# Editing a nanobody against NADH-quinone oxidoreductase subunit E

A tyrosine sits just past the end of a helix in subunit E of bacterial NADH-quinone oxidoreductase, flanked by a phenylalanine and a histidine. This run of rings is the landmark of the site our nanobody faces. Every structure and binding effect here is a computed estimate, and none has been measured.

The target sequence: MQRQRPDLPSADKRWKLVNATMRRNGYAEHALIEALHSVQDAFGYLDEEAMTFVADSLDLPLSKVYGVATFYHLFALKPKGRHACVVCTGTACYIKGAGALIEGIEQRFGVAPGETTADKALSVMSARCVGACGLAPAVVLDGTVIGKLGTEQLVARLEQEIAE

The starting nanobody: QVQLQESGGGLVQAGGSLRLSCAASGRDISLDIMGWYRQAPGKERELVATILSYGRTYYADSVRGRFTIARDNAKNTVYLQMNSLNPEDTAVYYCNAARFDFRSGTGYEYWGQGTQVTVSS

Predicted starting complex, target first:
Amino acid sequence: MQRQRPDLPSADKRWKLVNATMRRNGYAEHALIEALHSVQDAFGYLDEEAMTFVADSLDLPLSKVYGVATFYHLFALKPKGRHACVVCTGTACYIKGAGALIEGIEQRFGVAPGETTADKALSVMSARCVGACGLAPAVVLDGTVIGKLGTEQLVARLEQEIAE
Amino acid sequence: QVQLQESGGGLVQAGGSLRLSCAASGRDISLDIMGWYRQAPGKERELVATILSYGRTYYADSVRGRFTIARDNAKNTVYLQMNSLNPEDTAVYYCNAARFDFRSGTGYEYWGQGTQVTVSS
């Protein structure tokens, strides 16, 4: 009897992208690095739930998945800020102004993607695919996809979240 | 003794191209994840490009579409083709070889000494 793979954690299309990467590699142990990169591409960093899903899918101990995630410099683990804003930098989002969102965040909060404000209120990340077709330019704020944002709208929203 | 030796750096005008090489000795890098990193004056070292043992590649957003990482396992060498260079690409470029060992739970990591790339306007 074959081992059952876990169900996708939700209907969020990002899970399908991560699963497709593992499937393409036969759900084998050697798929781990590509799977983790697909997580980072989709989520902006190595989200704990996503690493758990990868560990379960590849039948690996979560501790070994964390070992790989912390060892390789190409991976970013969970941001230290109370709030996380992941800006989509995929082709559609760049065409529709993701660069301006990044510049606006940097001017207002003093942080570029990969950085966290000194008071640890906000971490900013970038991702190549957030699973939000048709919502460009999109960000993921604390796990929630928000699309079709102007720079001023995004900055105001981030100021509101940080104040709470 | 494992050594990574970078070469191919130098002075180039903006818009130009350079090809960096990283020759490894003392270790077969065919199973390693290889990478190029760079460090500009006063800044922290940053990842530029990574290539997996299978040939899959990953790039920093700042260099995507302009830089290409490649490996030649027969020559035990990794390359970084850098096109459309601009002054912000000025840095010391470092080669990295790394592999996580699942059985020990630890990893092996080696760095080169670096090669200077200077892009003038």

Numbering runs sequentially along each chain, with no antibody numbering scheme. The target's rings are Phe71, Tyr72 and His73, followed by Leu74, and a neighbouring helix presents Ile33, Glu34, His37 and Asp41. The binder's CDR3 loop covers the rings while its CDR2 faces that helix. Each round edits the running best, initially the starting nanobody.

## Round 1: Y58R and F100W

For Y58R with F100W, predicted binding to the target is higher. In CDR2, Tyr58 only rests against target His37, whereas Arg58 adds a hydrogen bond to it and a salt bridge to Asp41. In CDR3, Trp100 keeps the phenylalanine's contacts with target Gly67, Val68, Phe71 and Tyr72, including a backbone hydrogen bond to Tyr72.

The charge pair or the broader ring could explain the gain, which comes despite binder Leu52 leaving target Ile33 and binder Phe102 losing a backbone hydrogen bond to Lys64. Both edits carry forward.

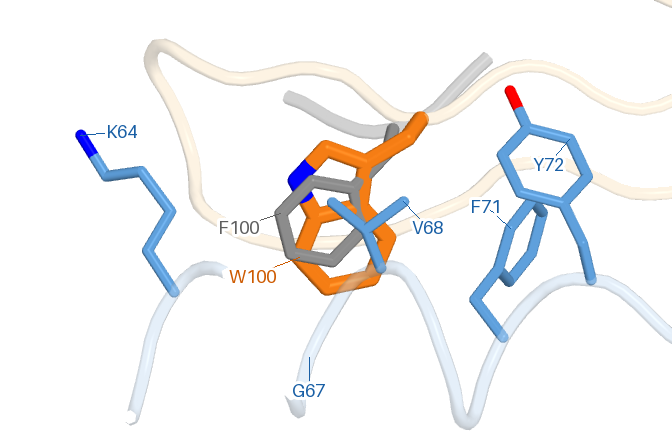
F100W beside target Lys64, Gly67, Val68, Phe71 and Tyr72, with the old side chain gray, the new one orange and target residues blue. Only one of the repeated predictions is pictured each time, with dashes for its possible hydrogen bonds; the text goes by what most predictions agree on, which may be fewer bonds.

## Round 2: L52Q and Y108N

Following L52Q and Y108N, the target is expected to be bound better than by the running best. Leu52 in CDR2 only grazes target Glu34 and His37, while glutamine's amide hydrogen-bonds to His37. CDR3 position 108 just brushes target Phe71 either way. Binder Arg56 also moves away from the like-charged target Arg24. The new bond is a plausible contributor, though neither edit is tested alone. Both are kept.

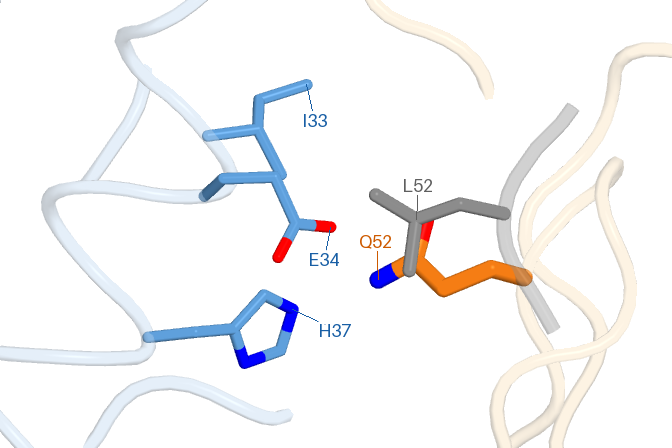
L52Q with target Ile33, Glu34 and His37.

## Round 3: R56N and A98Q

When it comes to R56N with A98Q, predicted binding gets much worse, and no reliable pose emerges. In the running best, CDR2's Arg56 forms a salt bridge with target Glu34, and CDR3's Ala98 nestles against Phe71 and Tyr72. Asparagine gives up the charge, and glutamine may crowd the rings. Neither edit is kept.

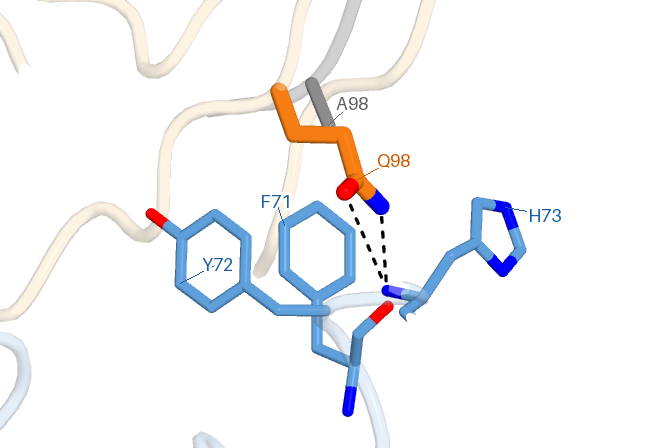
A98Q with target Phe71, Tyr72 and His73.

## Round 4: R58Q and G107Y

Set against the running best, R58Q with G107Y is predicted to bind far worse. Glutamine cannot reproduce Arg58's salt bridge to target Asp41, and tyrosine adds bulk where CDR3's Gly107 skims Phe71. Losing glycine's flexibility could also disturb the loop, but the complex is too uncertain to tell. We discard the pair.

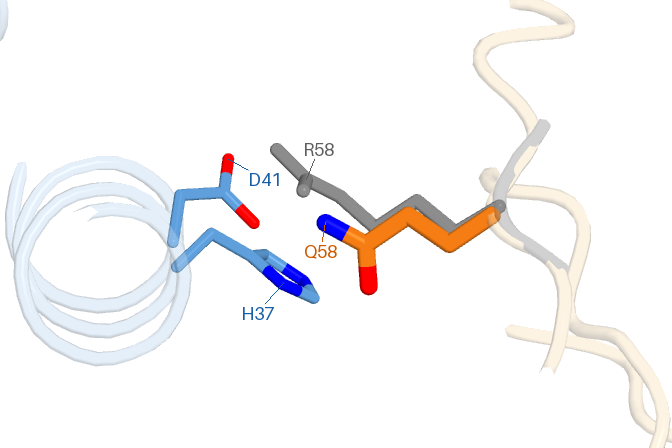
R58Q near target His37 and Asp41, with the variant laid onto the earlier pose.

## Round 5: I33V and E109R

If I33V and E109R are engineered into this binder, the target is expected to find it a much looser partner. The binder's Ile33, in CDR1, touches the target's Ile33, Tyr72 and Leu74, and valine has less reach. Glu109 in CDR3 lies against target Phe71 and His73 and hydrogen-bonds to the latter, a role arginine may fill poorly. The variant has no dependable placement and is dropped.

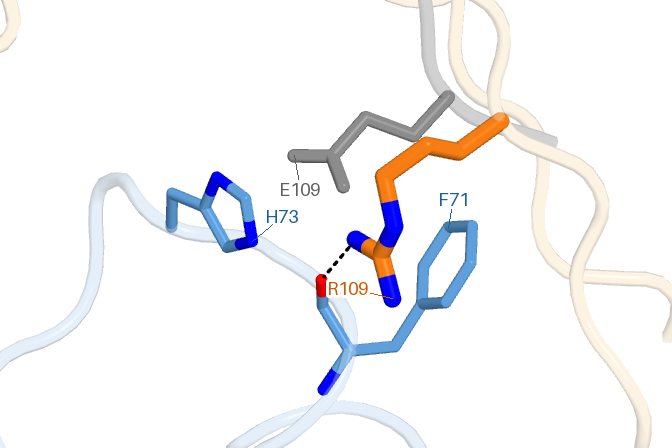
E109R with target Phe71 and His73.

## Round 6: R58Y and W100F

For R58Y with W100F, modelled binding is lower. These edits undo the first round. Tyr58 stays against target His37 and finds a hydrogen bond to Glu34, but loses the His37 hydrogen bond and the Asp41 salt bridge. Phe100 touches the same target residues as tryptophan. The result again favors the Arg58 and Trp100 pair without separating them, so both stay.

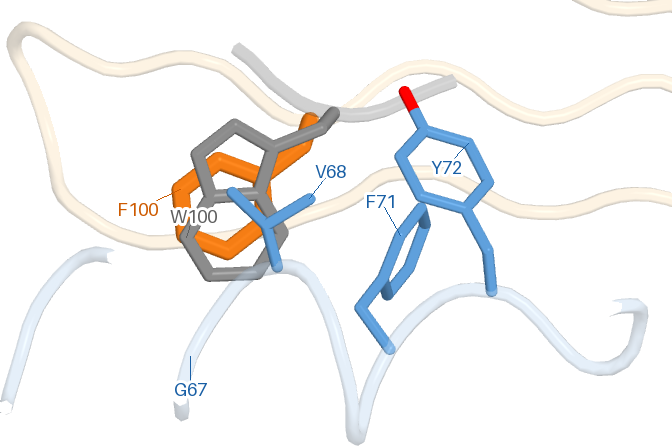
W100F with target Gly67, Val68, Phe71 and Tyr72.

## Round 7: A98I and R99E

Following A98I and R99E, the target is predicted to be bound far more weakly than by the running best. Isoleucine puts a branched chain where Ala98 meets target Phe71 and Tyr72. Glutamate reverses the charge of Arg99, which makes only glancing contact with those rings. Crowding at 98 would fit, but there is no trustworthy pose to check. Both edits are set aside.

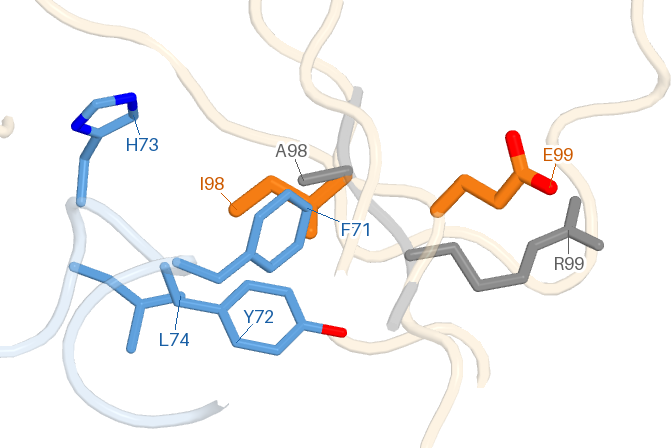
A98I and R99E near target Phe71, Tyr72, His73 and Leu74, with the variant laid onto the earlier pose.

## Round 8: T50S, N96V and E109D

With T50S, N96V and E109D, computed binding gets much worse, and the binder's position becomes uncertain. Serine removes a methyl group from CDR2's Thr50, which leans on target Leu74. Aspartate keeps Glu109's charge but may be too short to reach target His73. Asn96 in CDR3 has no consistent target contact, so valine might act through the loop's shape. None carries forward.

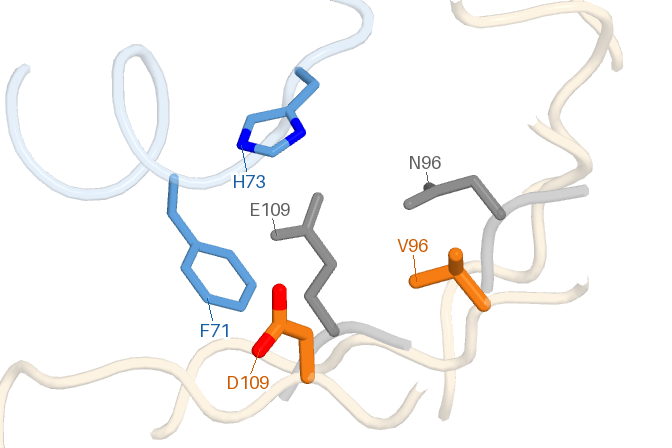
E109D and N96V with target Phe71 and His73.

## Round 9: R56Y and W100R

Compared with the running best, R56Y with W100R comes out far worse in predicted binding. Tyrosine removes Arg56's salt bridge to target Glu34, while arginine brings a charge to the largely nonpolar patch under Trp100. Either could be costly, and no credible pose is found. The running best stands.

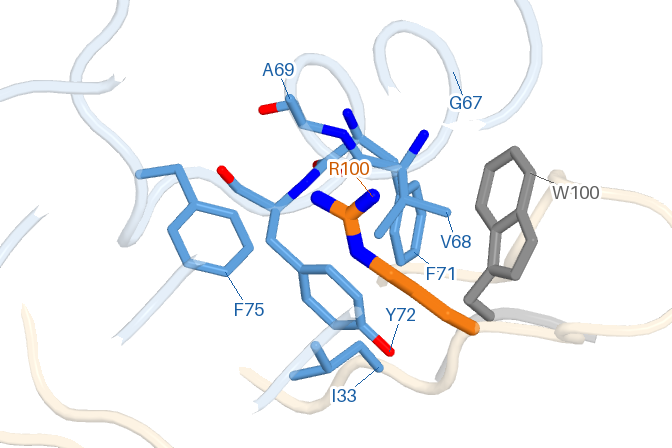
W100R near target Ile33, Val68, Phe71 and Tyr72, with the variant laid onto the earlier pose.

## Round 10: S30D and R58Y

If S30D and R58Y are introduced, the target is predicted to find the binder a looser partner. CDR1 position 30 makes no lasting target contact as serine or aspartate. Tyr58 makes none here either, giving up Arg58's hold on target His37 and Asp41. That loss is the likelier cause in this setting, although the added negative charge could matter. We keep neither edit.

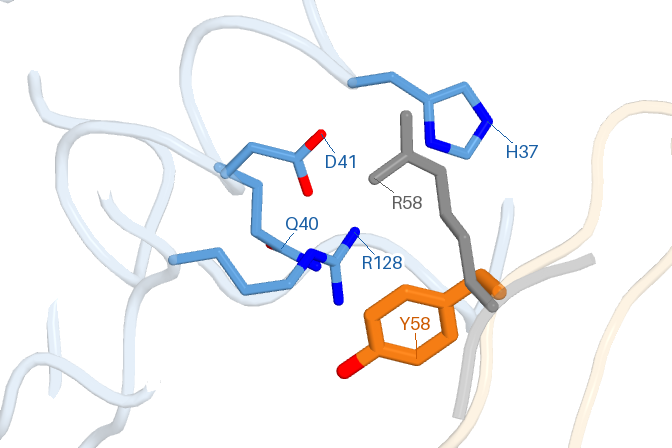
R58Y with target His37, Gln40, Asp41 and Arg128.

## Round 11: R99M, W100S and F102Y

For R99M, W100S and F102Y together, expected binding is much lower, with no convincing pose. Methionine removes a charge at the edge of the contact, and serine strips away the ring covering target Val68, Phe71 and Tyr72. Tyrosine adds a hydroxyl where Phe102 meets target Glu29, Leu32 and Val68. Lost nonpolar packing is a reasonable guess, and all three are dropped.

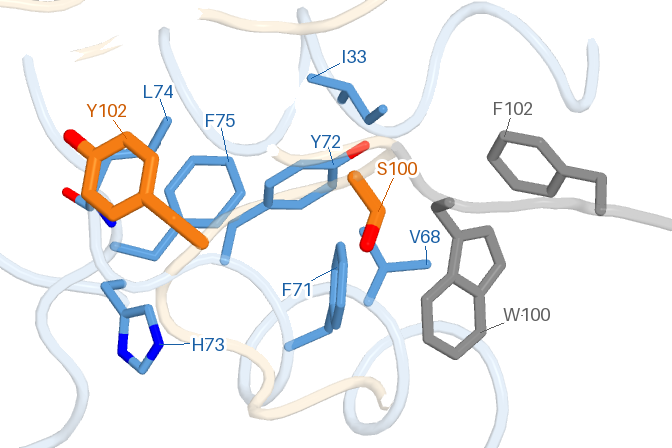
F102Y and W100S near target Ile33, Val68, Phe71 and Tyr72, with the variant laid onto the earlier pose.

## Round 12: Q52A, R58Y and R99S

Following Q52A, R58Y and R99S, the target is predicted to be bound better than by the running best. The pose shifts. Ala52 gives up the hydrogen bond to target His37, and Tyr58 leaves His37 and Asp41 to rest on Leu74. Ser99, like the arginine, only skirts Phe71 and Tyr72.

Unedited CDR2 residues take over. Tyr54 trades its hydrogen bond to target Glu34 for one to His37, and settles against His37 and the target's Ile33. Arg56 switches its salt bridge from Glu34 to Asp41.

The smaller residue at 52 may permit this rearrangement, though no edit is isolated. R58Y appeared in two weaker variants, so its value seems to depend on its neighbours. All three edits carry forward.

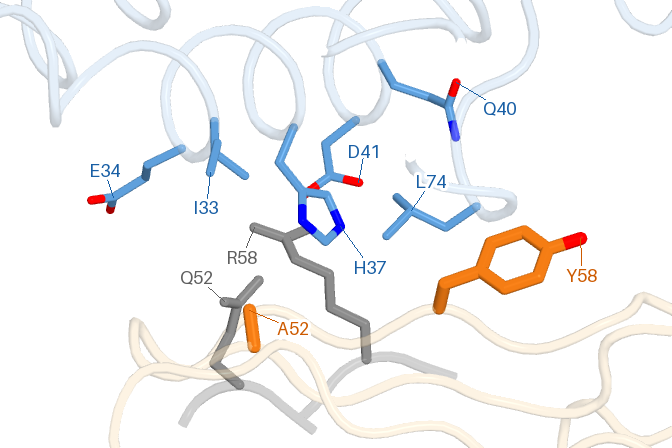
R58Y and Q52A with target Ile33, Glu34, His37, Asp41 and Leu74.

## Round 13: R56K and A98P

When it comes to R56K with A98P, modelled binding gets much worse. Arg56 now lies along target His37 and Ser38 while pairing with Asp41, and lysine keeps the charge but lacks arginine's flat tip. Proline constrains the backbone where Ala98 meets Phe71 and Tyr72. With no reliable structure, the cause stays open. The pair is discarded.

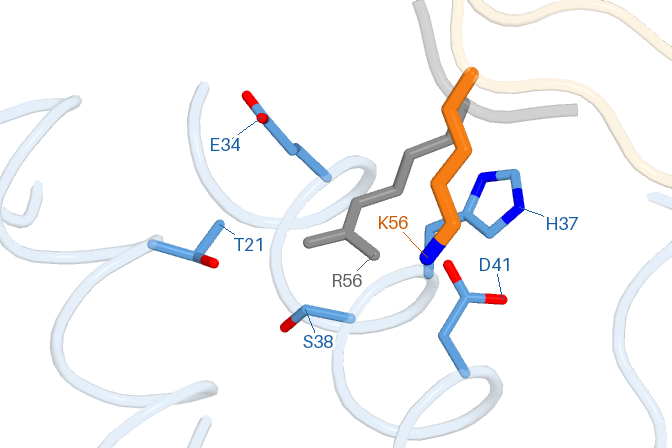
R56K near target Glu34, His37, Ser38 and Asp41, with the variant laid onto the earlier pose.

## Round 14: I33M, A52V and A98G

Relative to the running best, I33M, A52V and A98G give far worse predicted binding. Met33 keeps target Tyr72 but loses Leu74, and Gly98 scarcely reaches the rings that alanine touches. Val52 gains contact with target His37, as does binder Tyr58, yet Tyr54 stops packing against His37 and the target's Ile33, and Thr50 leaves Leu74. The scattered losses seem to outweigh the gains, and no edit is kept.

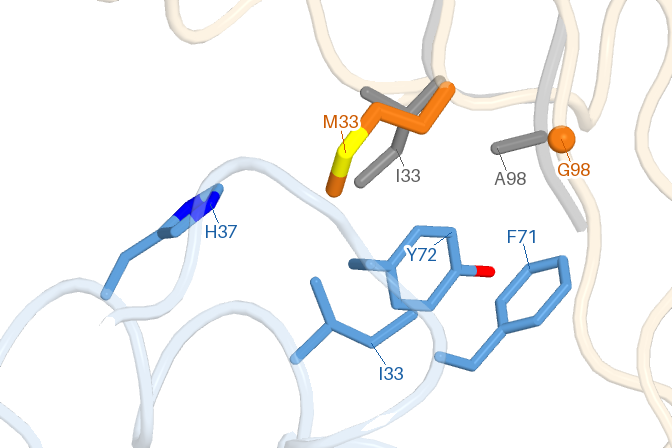
I33M and A98G with target Ile33, His37, Phe71 and Tyr72, with the old binder laid onto the new pose.

## Round 15: A52G and R56K

If A52G and R56K are built in, the target is expected to find the binder a much looser partner. Lys56 keeps the contact with target His37 and the salt bridge to Asp41, though it leaves Ser38. Gly52 loses alanine's light touch on His37, and binder Tyr54 loses both His37 and the target's Ile33. Glycine may loosen CDR2, and preserving the salt bridge is evidently not enough. The running best is unchanged.

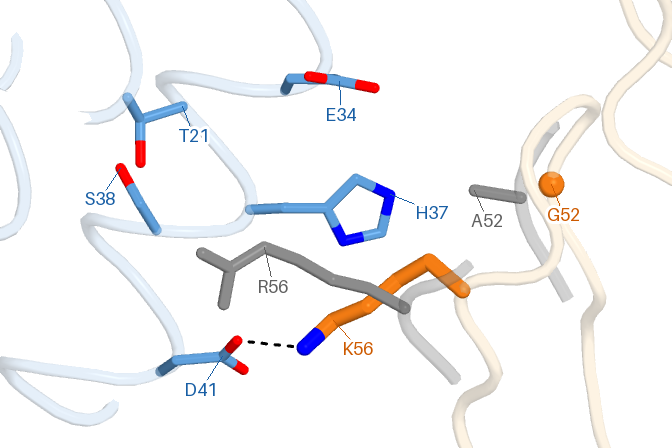
R56K and A52G with target Glu34, His37, Ser38 and Asp41.

## Round 16: Y58L and G107R

For Y58L with G107R, predicted binding is much lower, and the binder cannot be placed with confidence. Leucine replaces the ring resting on target Leu74, and arginine adds bulk and charge beside Phe71. Both replacements of Gly107 accompany large losses, hinting that the loop needs glycine, but each comes with an edit at 58. We drop both edits.

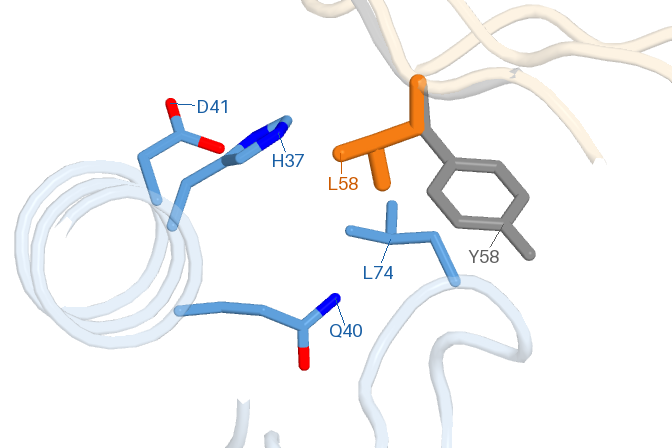
Y58L near target His37, Gln40, Asp41 and Leu74, with the variant laid onto the earlier pose.

## Round 17: T50Y and E109S

Following T50Y and E109S, the target is expected to be bound far worse than by the running best. Tyr50 keeps target Leu74 and adds packing and a hydrogen bond with His37, while binder Tyr59 and Asp61 gain polar contacts with target Arg128. However, Ser109 touches Phe71 without glutamate's hydrogen bond to His73, and binder Tyr58 leaves Leu74. The lost His73 bond may matter, but the contacts alone do not explain so large a drop. Neither edit is kept.

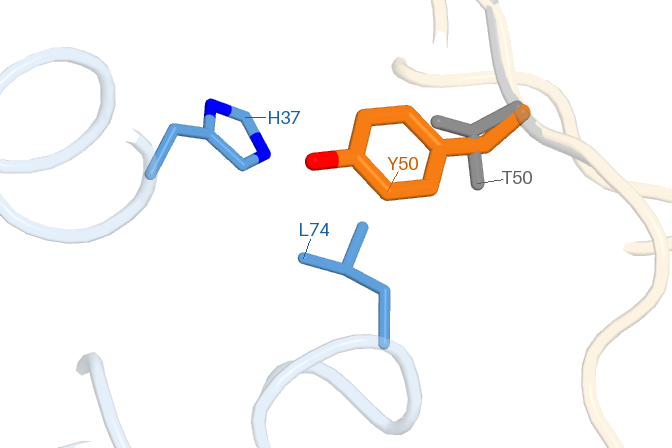
T50Y with target His37 and Leu74, with the old binder laid onto the new pose.

## What this target wants from a binder

The overall best is the design from round 12, carrying L52A, R99S, F100W and Y108N, with position 58 back at tyrosine. It is predicted to bind far better than the start, and its modelled interface is moderately confident.

The final sequence: QVQLQESGGGLVQAGGSLRLSCAASGRDISLDIMGWYRQAPGKERELVATIASYGRTYYADSVRGRFTIARDNAKNTVYLQMNSLNPEDTAVYYCNAASWDFRSGTGNEYWGQGTQVTVSS

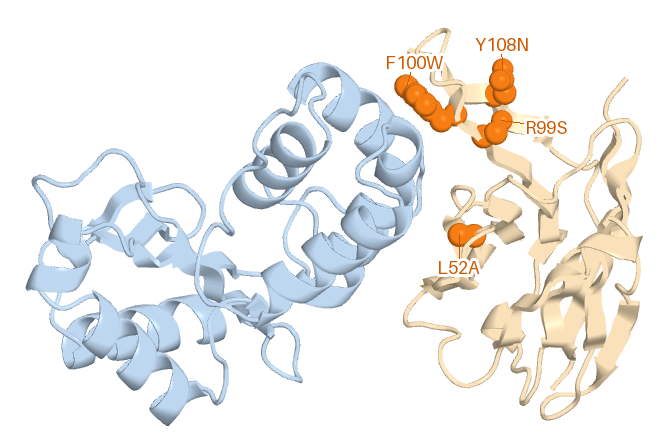
The final complex, with the target pale blue, the binder pale orange and side chains that differ from the start as orange spheres.

Around target Phe71 and Tyr72, the predictions favor a large aromatic at binder position 100, alanine at 98 and glycine at 107. They favor glutamate at 109 to hydrogen-bond with target His73, and the binder's Ile33, Leu47, Thr50 and Tyr58 around Leu74. Binder Phe102 extends the packing to the target's Leu32 and Ile33.

Along the helix, they favor binder Tyr54 against target His37, alanine nearby at 52, and arginine at 56 pairing with Asp41. Arginine at 58 can serve that aspartate in the earlier pose, so these CDR2 positions are best judged together.

The predictions discourage small or charged residues at 100, replacing Ala98, Arg56 or Glu109, and edits that pull Tyr54 off the helix. Because every variant combines edits, these preferences are inferred from patterns, and even a new hydrogen bond can accompany much weaker predicted binding.